User: The target is a DUF370 domain-containing protein from Eubacteriales, possibly just one domain of it: MIYMYIHIGGDITLPSDKIIGIFDIEKTSVNKDVNDYLMKLQKQGRIYYVSYDMPKSFIVTKDYVYISNVSVFTLKRRFADNEIRSEI

The starting binder is this nanobody: QVQLVESGGGLVQAGGSLRLSCAASGFDIRPYNMAWFRRAPGKEREFVAAIRAFTGKTYYADSVKGRFTISRDHAKNTVSLQMNSLRPEDTAVYYCAALFPFETDTVEPDLYDYWGQGTRVTVSA

This is the structural model for those sequences.
Amino acid sequence: MIYMYIHIGGDITLPSDKIIGIFDIEKTSVNKDVNDYLMKLQKQGRIYYVSYDMPKSFIVTKDYVYISNVSVFTLKRRFADNEIRSEI
Amino acid sequence: QVQLVESGGGLVQAGGSLRLSCAASGFDIRPYNMAWFRRAPGKEREFVAAIRAFTGKTYYADSVKGRFTISRDHAKNTVSLQMNSLRPEDTAVYYCAALFPFETDTVEPDLYDYWGQGTRVTVSA
């Protein structure tokens, strides 16, 4: 079995099994706890901006949180397509 | 290491112009709101101008609107403040600062993450 890669914006692809969660930045950035979490990671150098277009999502992995201009809907669709293929 | 270094300050006559520059090293300015603040002798630090991350939208204090222009150059990793029609009341130390992009309040100095050491501007009558 070979794990699949998901394009998350810019030139960045991630192995699907490294993705812990995918979150909408506009809907979650009004949450103080989420904003504080992202600020802490930024100060630790653990945020990676895949592009400098308007952010729409953040993708949580063990090592980094990726800030992406790709919508959560699109990312979840890509993830679901890879899950279907990887079961075969 | 993160560093902001201002330059371009000096002595200028009223009605004159200066261009301040802020060079960033150790981080990319693109995902930060960038701002200029100033401190006049005996006063608190006050907001001058900001440029928002991503959109590049600019904001100015009423006292400088129409006279000052903030801009950024991503290739040089710099932020600039063009100051025209200078007045003696513009005399201050000017500071460059960087703010986390998802923070909405750009005028509160206590929220800014990184600060330069400042450059002195003196405007003589």

Where does it sit?

Reply: Its CDR1 and CDR2 loops meet the target's strand residue Y49 and loop residues Y52, M54 and P55. CDR3 reaches the target's helices at I25, L38, M39, Q42 and K43. Numbering runs sequentially along each chain, not by an antibody scheme. All structures and outcomes here are in silico predictions rather than measurements, with binding judged from a model's score for the interface.

User: With that design as the baseline, what do I29T, R30P, P31L and P101L do?

Reply: In CDR1, R30 rests on target Y52, P31 on Y49 and Y52, and I29 has no steady partner. P101 in CDR3 grazes target Q42 and Y49. The candidate is predicted to bind worse. It has no reliable pose, so its contacts are unknown, but moving prolines may reshape both loops.

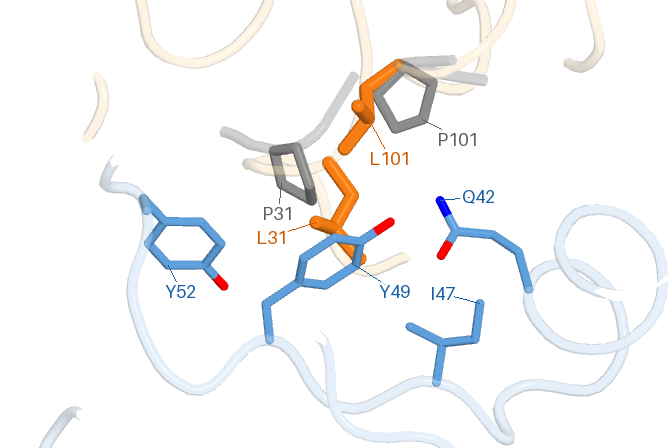
P31L and P101L are overlaid on the baseline pose near target Q42, Y49 and Y52, with old side chains gray, new ones orange and target residues blue. Throughout, dashed lines are the polar contacts of just the one model drawn; some don't hold up in repeat predictions, and the text doesn't count them.

User: What about R30P, P31L, N33P and T106V?

Reply: R30 and P31 cover the target's Y49 and Y52 patch, while binder N33 and T106 make no lasting contact. This set is strongly disfavored by the calculation. Its placement is uncertain; two new prolines could restrict CDR1 to an unsuitable shape.

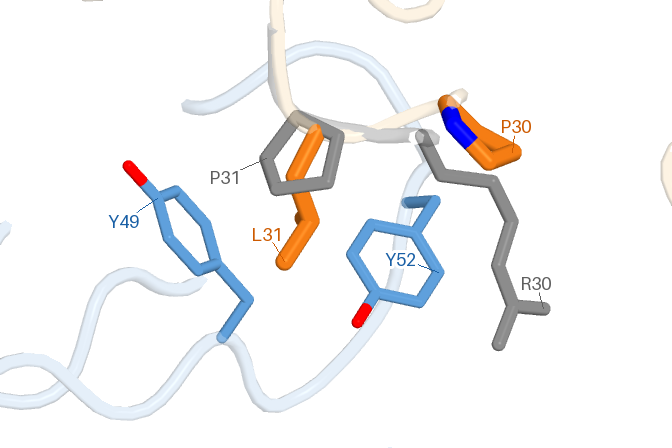
P31L and R30P are laid onto the baseline pose beside target Y49 and Y52.

User: And P31T, Y32S and F102M?

Reply: P31 lies against target Y49 and Y52, Y32 against Q42, and F102 in CDR3 against I25 and P55. The candidate is expected to be a weaker binder. No dependable pose emerges, though losing two aromatic rings plausibly costs packing.

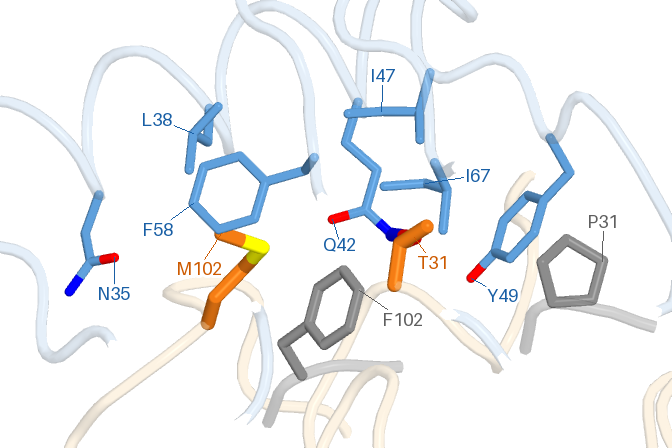
F102M and P31T appear with target N35, L38, Q42 and Y49.

User: How do D28I, R30S and F54I fare?

Reply: D28 hydrogen-bonds to target Y52, R30 leans on the same residue, and F54 in CDR2 covers target Y49 and P55. The modelled interface deteriorates. The new contacts are unclear, but isoleucine cannot make the side-chain hydrogen bond, and the smaller residues at 30 and 54 may cover less of the target loop.

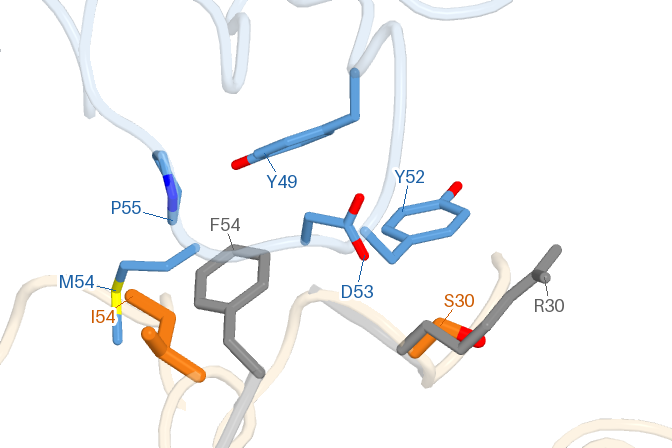
F54I and R30S are superimposed on the baseline pose by target Y49, Y52 and P55.

User: Suppose CDR3 takes P101E, D105G and D110E.

Reply: Only P101 reaches the target, brushing Q42 and Y49. This candidate is inferior by the score and cannot be placed with confidence. A charge at 101 may be costly to bury, or glycine may loosen the loop.

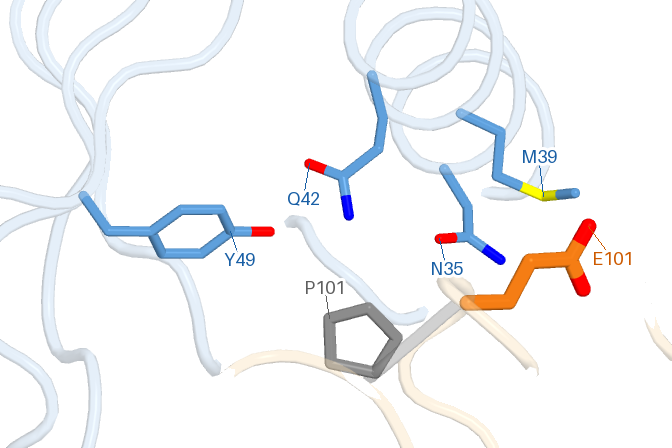
P101E is set onto the baseline pose among target N35, M39, Q42 and Y49.

User: What happens with F100M, F102H and D113G?

Reply: F100 sits on target L38, M39 and Q42, F102 on I25 and P55, and D113 forms a salt bridge with target K43. The candidate is predicted to bind far worse. Its pose is unresolved, but giving up two phenyl rings on largely nonpolar surfaces, plus a charge pair, is a likely cause.

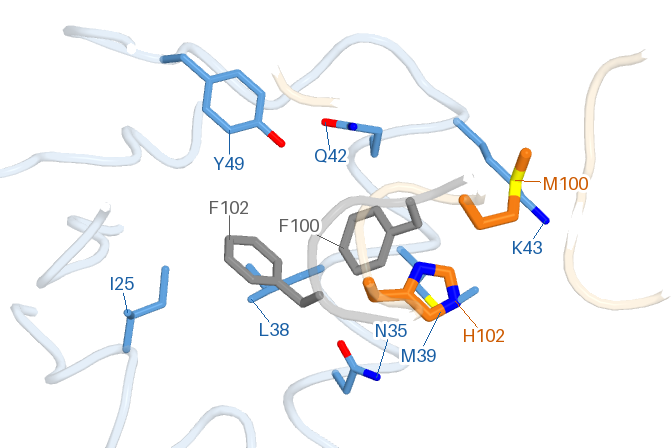
F102H and F100M are overlaid on the baseline pose near target I25, L38, M39 and Q42.

User: And F54W, F100R and F102A?

Reply: F54 meets target Y49 and P55, F100 the helix around M39, and F102 I25 and P55. The calculation disfavors the combination and gives no trustworthy pose. Arginine probably suits the helix's greasy face poorly, and alanine cannot fill the space of a ring.

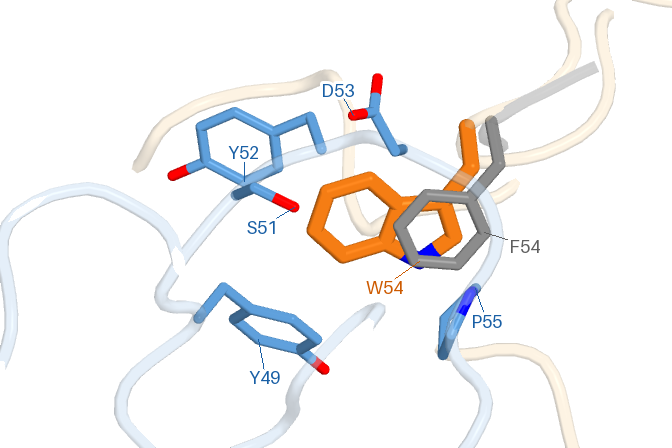
F54W is laid onto the baseline pose beside target Y49, Y52 and P55.

User: What of R30F, F54L and F102H?

Reply: R30 touches target Y52, while F54 and F102 share target P55 and also reach Y49 and I25, respectively. A weaker binder is expected. The geometry is uncertain, but leucine lacks a flat face and histidine is more polar than phenylalanine, so packing around target P55 may suffer.

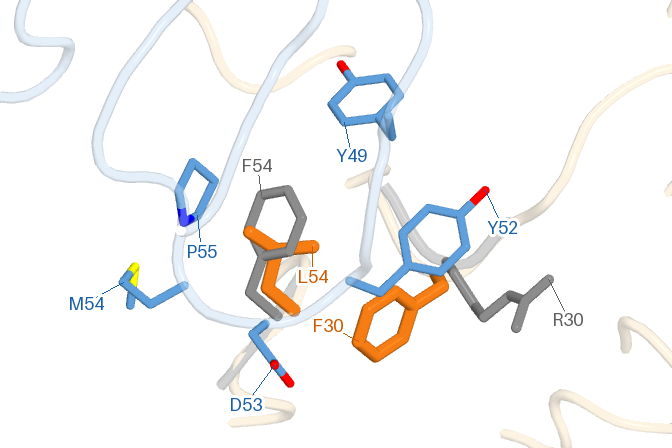
F54L and R30F are placed on the baseline pose near target Y49, Y52 and P55.

User: How about P31N, T55I, F100H and D113Y?

Reply: P31 contacts target Y49 and Y52, and T55 in CDR2 contacts target M54. F100 lies along the target helix, where D113 pairs with K43. By the score, this is inferior. No pose is convincing; added polarity at 31 and 100 or the lost charge could each contribute.

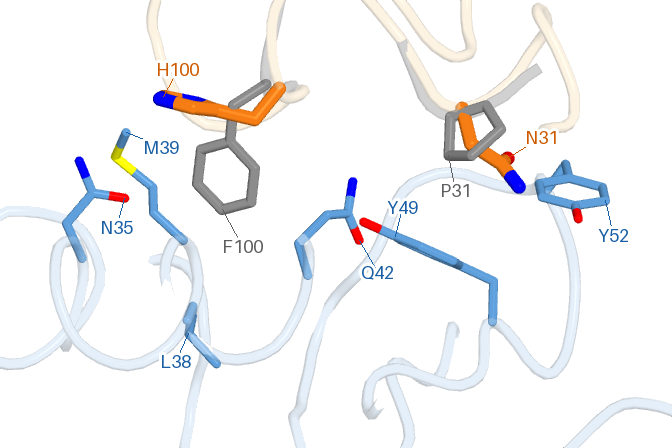
F100H and P31N are overlaid on the baseline pose with target L38, M39, Q42, Y49 and Y52.

User: What do Y32F, F54Y, F100I and D113E give?

Reply: Y32 rests on target Q42, F54 on Y49 and P55, and F100 on L38, M39 and Q42, while D113 bridges to K43. Predicted binding is worse, although each change keeps much of the original chemistry. Without a reliable pose, contacts cannot explain the result.

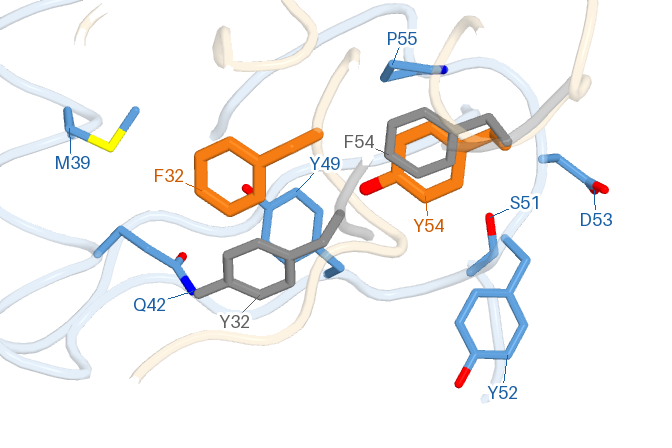
F54Y and Y32F are shown with target Q42, Y49, Y52 and P55.

User: And R30I, F54Y, F100M and F102L?

Reply: R30 leans on target Y52, and the three phenylalanines together span target I25, L38, M39, Q42, Y49 and P55. The modelled interface deteriorates sharply, leaving no clear placement. The replacements are largely hydrophobic, which suggests that shape matters as well as greasiness.

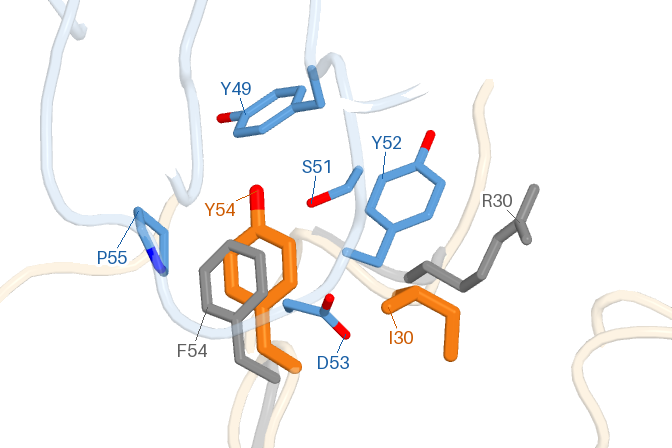
F54Y and R30I are set onto the baseline pose beside target Y49, Y52 and P55.

User: What follows from D28S, Y32D and P101S?

Reply: D28 hydrogen-bonds to target Y52, Y32 lies on target Q42, and P101 skims Q42 and Y49. This is expected to be a much weaker binder. Its contacts cannot be read, but small polar residues may cover less surface, and losing proline may slacken CDR3.

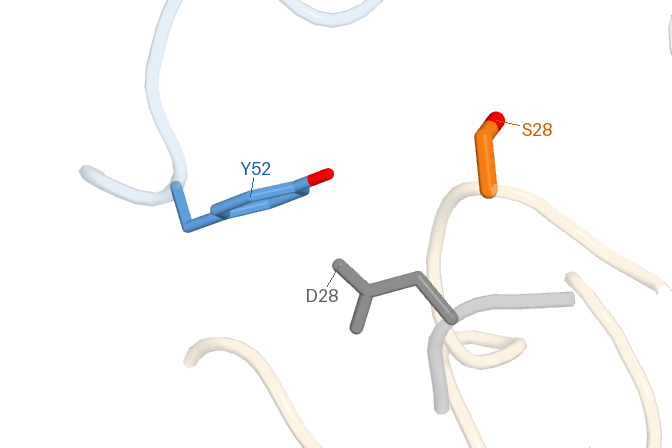
D28S is superimposed on the baseline pose next to target Y52.

User: What about D28E, Y32A and F54R?

Reply: D28 engages target Y52, Y32 meets Q42, and F54 covers Y49 and P55. The candidate is disfavored by the calculation, so the starting design remains the baseline. The pose is doubtful, and the removal of two contacting rings is one possible reason for the decline.

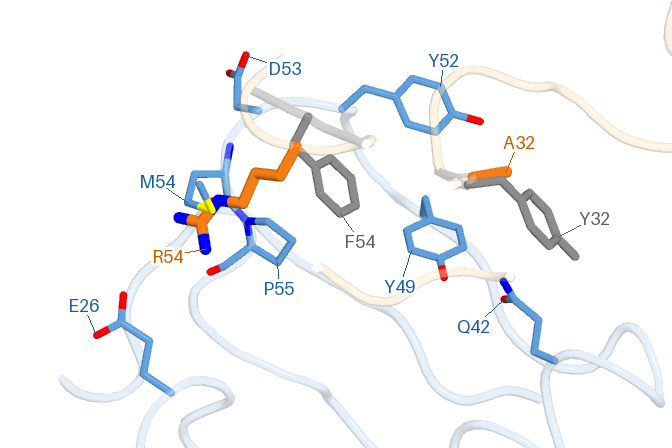
F54R and Y32A are laid onto the baseline pose near target Q42, Y49, Y52 and P55.

User: How do P31T, E103R, T104D and T106V fare?

Reply: P31 rests on target Y49 and Y52, and the three CDR3 residues have no steady partners. This candidate is predicted to bind better, and all four changes enter the baseline. T31 keeps both tyrosine contacts, R103 forms a salt bridge with target D36, and D104 and V106 make no lasting contact. Swapping a negative charge for a positive one near a target aspartate plausibly helps, although that change is not tested alone.

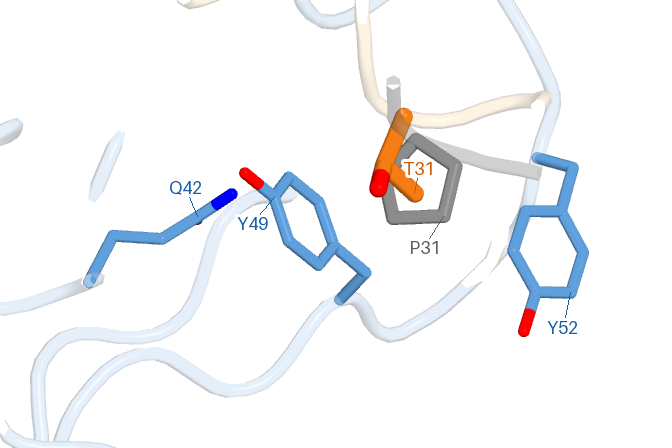
P31T is shown with target Q42, Y49 and Y52.

User: From there, what do F54W, F102Y, R103H and Y114S do?

Reply: F54 now touches target Y49, Y52 and P55, and F102 touches I25, L38 and P55. R103 pairs with target D36, and Y114 grazes K43. The candidate is far inferior by the score and is dropped. It has no dependable pose, but mostly neutral histidine would weaken the charge pair, and the enlarged aromatics may fit poorly.

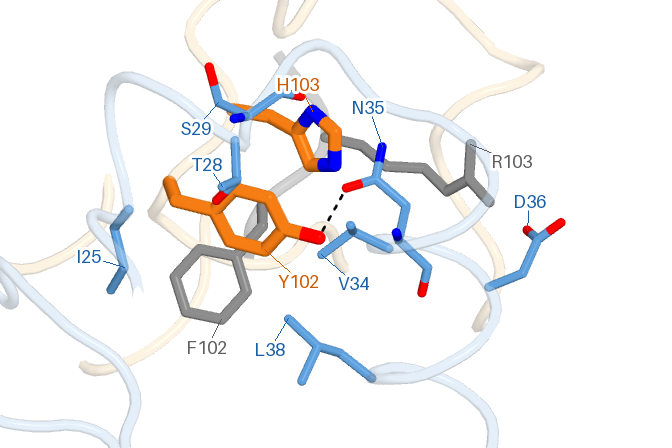
F102Y and R103H appear among target I25, N35, D36 and L38.

User: And I29F, K57S and P101W?

Reply: I29 in CDR1 and K57 in CDR2 lack steady contacts, and P101 only brushes target Y49. The modelled interface improves greatly, making this the baseline.

W101 packs against target I25, Y49, P55 and I67 and hydrogen-bonds to Y49, while F29 and S57 have no steady partners. Elsewhere, binder T31 gains a hydrogen bond to target Q42, T55 meets M54, and F102 reaches T28. Binder D28 and T31 both let go of target Y52.

Tryptophan offers a broad nonpolar ring and a hydrogen-bond donor, so it probably fills a hollow that proline leaves open. The other two changes could still contribute by shaping their loops.

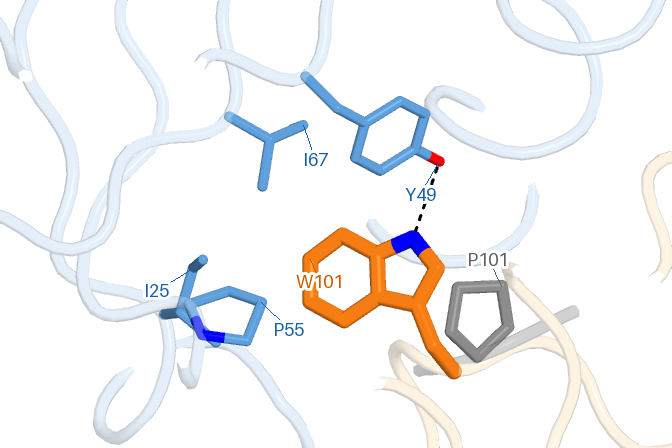
P101W is shown with target I25, Y49, P55 and I67.

User: What happens with R30K, Y32R, R52K and R103G?

Reply: R30 lies on target Y52, Y32 skims M39, and binder R52 has no steady contact. In this baseline R103 rests against target N35. A weaker binder is expected, so the baseline stands.

K30 keeps target Y52, R32 and K52 have no lasting partners, and G103 just grazes target S29. Binder T31 trades its hydrogen bond to Q42 for packing on Y52, and D113 trades M39 for a salt bridge with K43. The lost packing at 103 and a more flexible CDR3 may outweigh the gains.

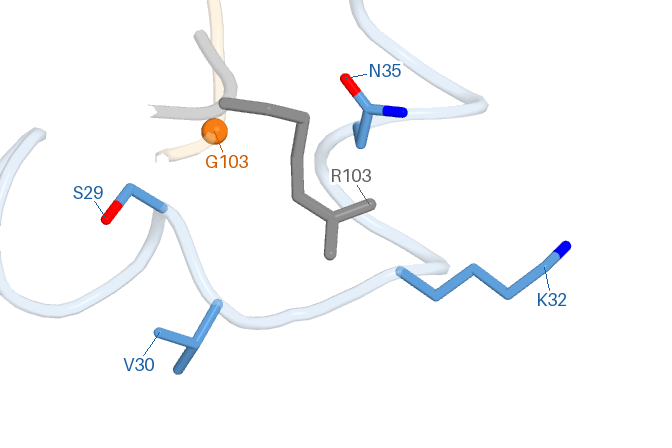
R103G appears beside target S29, V30, K32 and N35.

User: What about R30P, W101L and D104R?

Reply: R30 touches target Y52, W101 sits among I25, Y49, P55 and I67, and D104 brushes S29. The calculation strongly disfavors this candidate, and its placement is uncertain. Leucine offers neither tryptophan's breadth nor its hydrogen bond to target Y49, though the new proline or the charge reversal may also hurt.

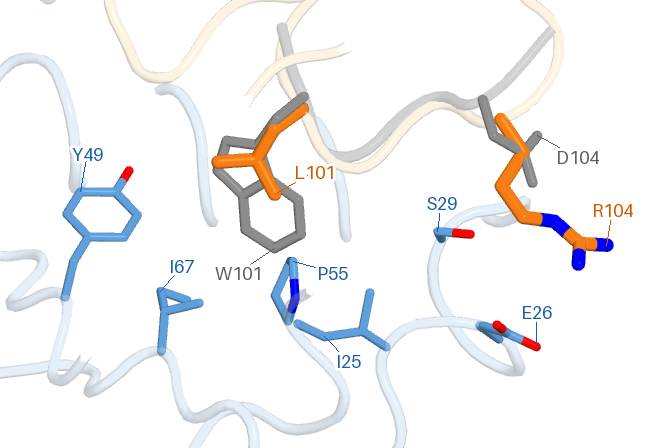
W101L and D104R are shown with target I25, S29, Y49, P55 and I67.

User: And T31N, F54T, F102M and D113L?

Reply: T31 hydrogen-bonds to target Q42 and rests on Y49, while F54 covers Y49, Y52 and P55. F102 nestles among target I25, T28, S29, V34, N35 and L38, and D113 touches M39. The candidate is predicted to bind far worse and is not kept. No clear pose emerges, but losing rings on both the target's loop and its helices is a plausible cause.

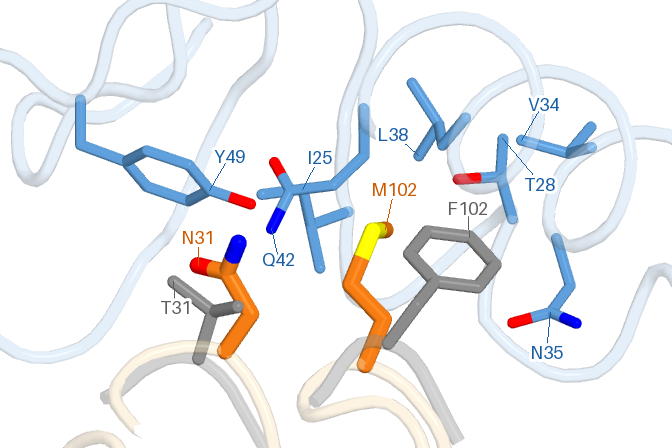
F102M and T31N are overlaid on the baseline pose near target I25, V34, L38, Q42 and Y49.

User: Which design comes out best overall?

Reply: It is the candidate that adds I29F, K57S and P101W to P31T, E103R, T104D and T106V: QVQLVESGGGLVQAGGSLRLSCAASGFDFRTYNMAWFRRAPGKEREFVAAIRAFTGSTYYADSVKGRFTISRDHAKNTVSLQMNSLRPEDTAVYYCAALFWFRDDVVEPDLYDYWGQGTRVTVSA

It is expected to be a much stronger binder than the start, with moderate confidence in its modelled interface.

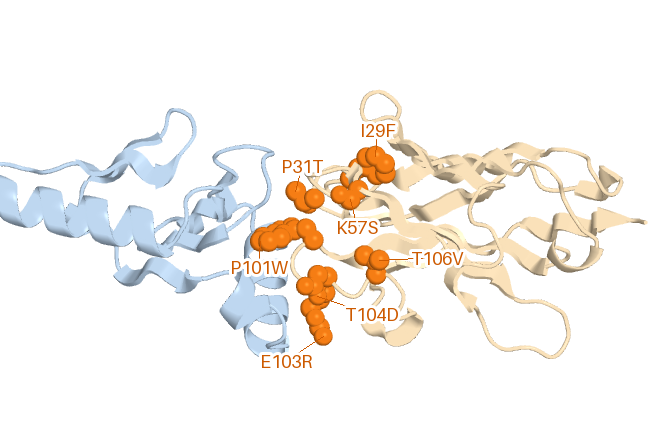
The whole final complex has the target in pale blue and the binder in pale orange, with side chains that differ from the start as orange spheres.

User: What does this target want from a binder?

Reply: The predictions favor an aromatic stretch in CDR3: F100 on target L38, M39 and Q42, W101 among target I25, Y49, P55 and I67, and F102 against the helical surface from I25 to L38. Binder F54 adds a flat ring on target Y49, Y52 and P55.

Around that core, they favor a small hydrogen-bonding T31 by target Q42, T55 on target M54, and long side chains in R30 by target Y52 and R103 near target N35 and D36. The salt bridges come and go between models, so they look less dependable than the packing.

The calculation disfavors candidates that replace the core rings, even with other aromatic or hydrophobic residues, and those that put proline at binder position 30. Every change comes in a group, so these preferences are inferences from combinations.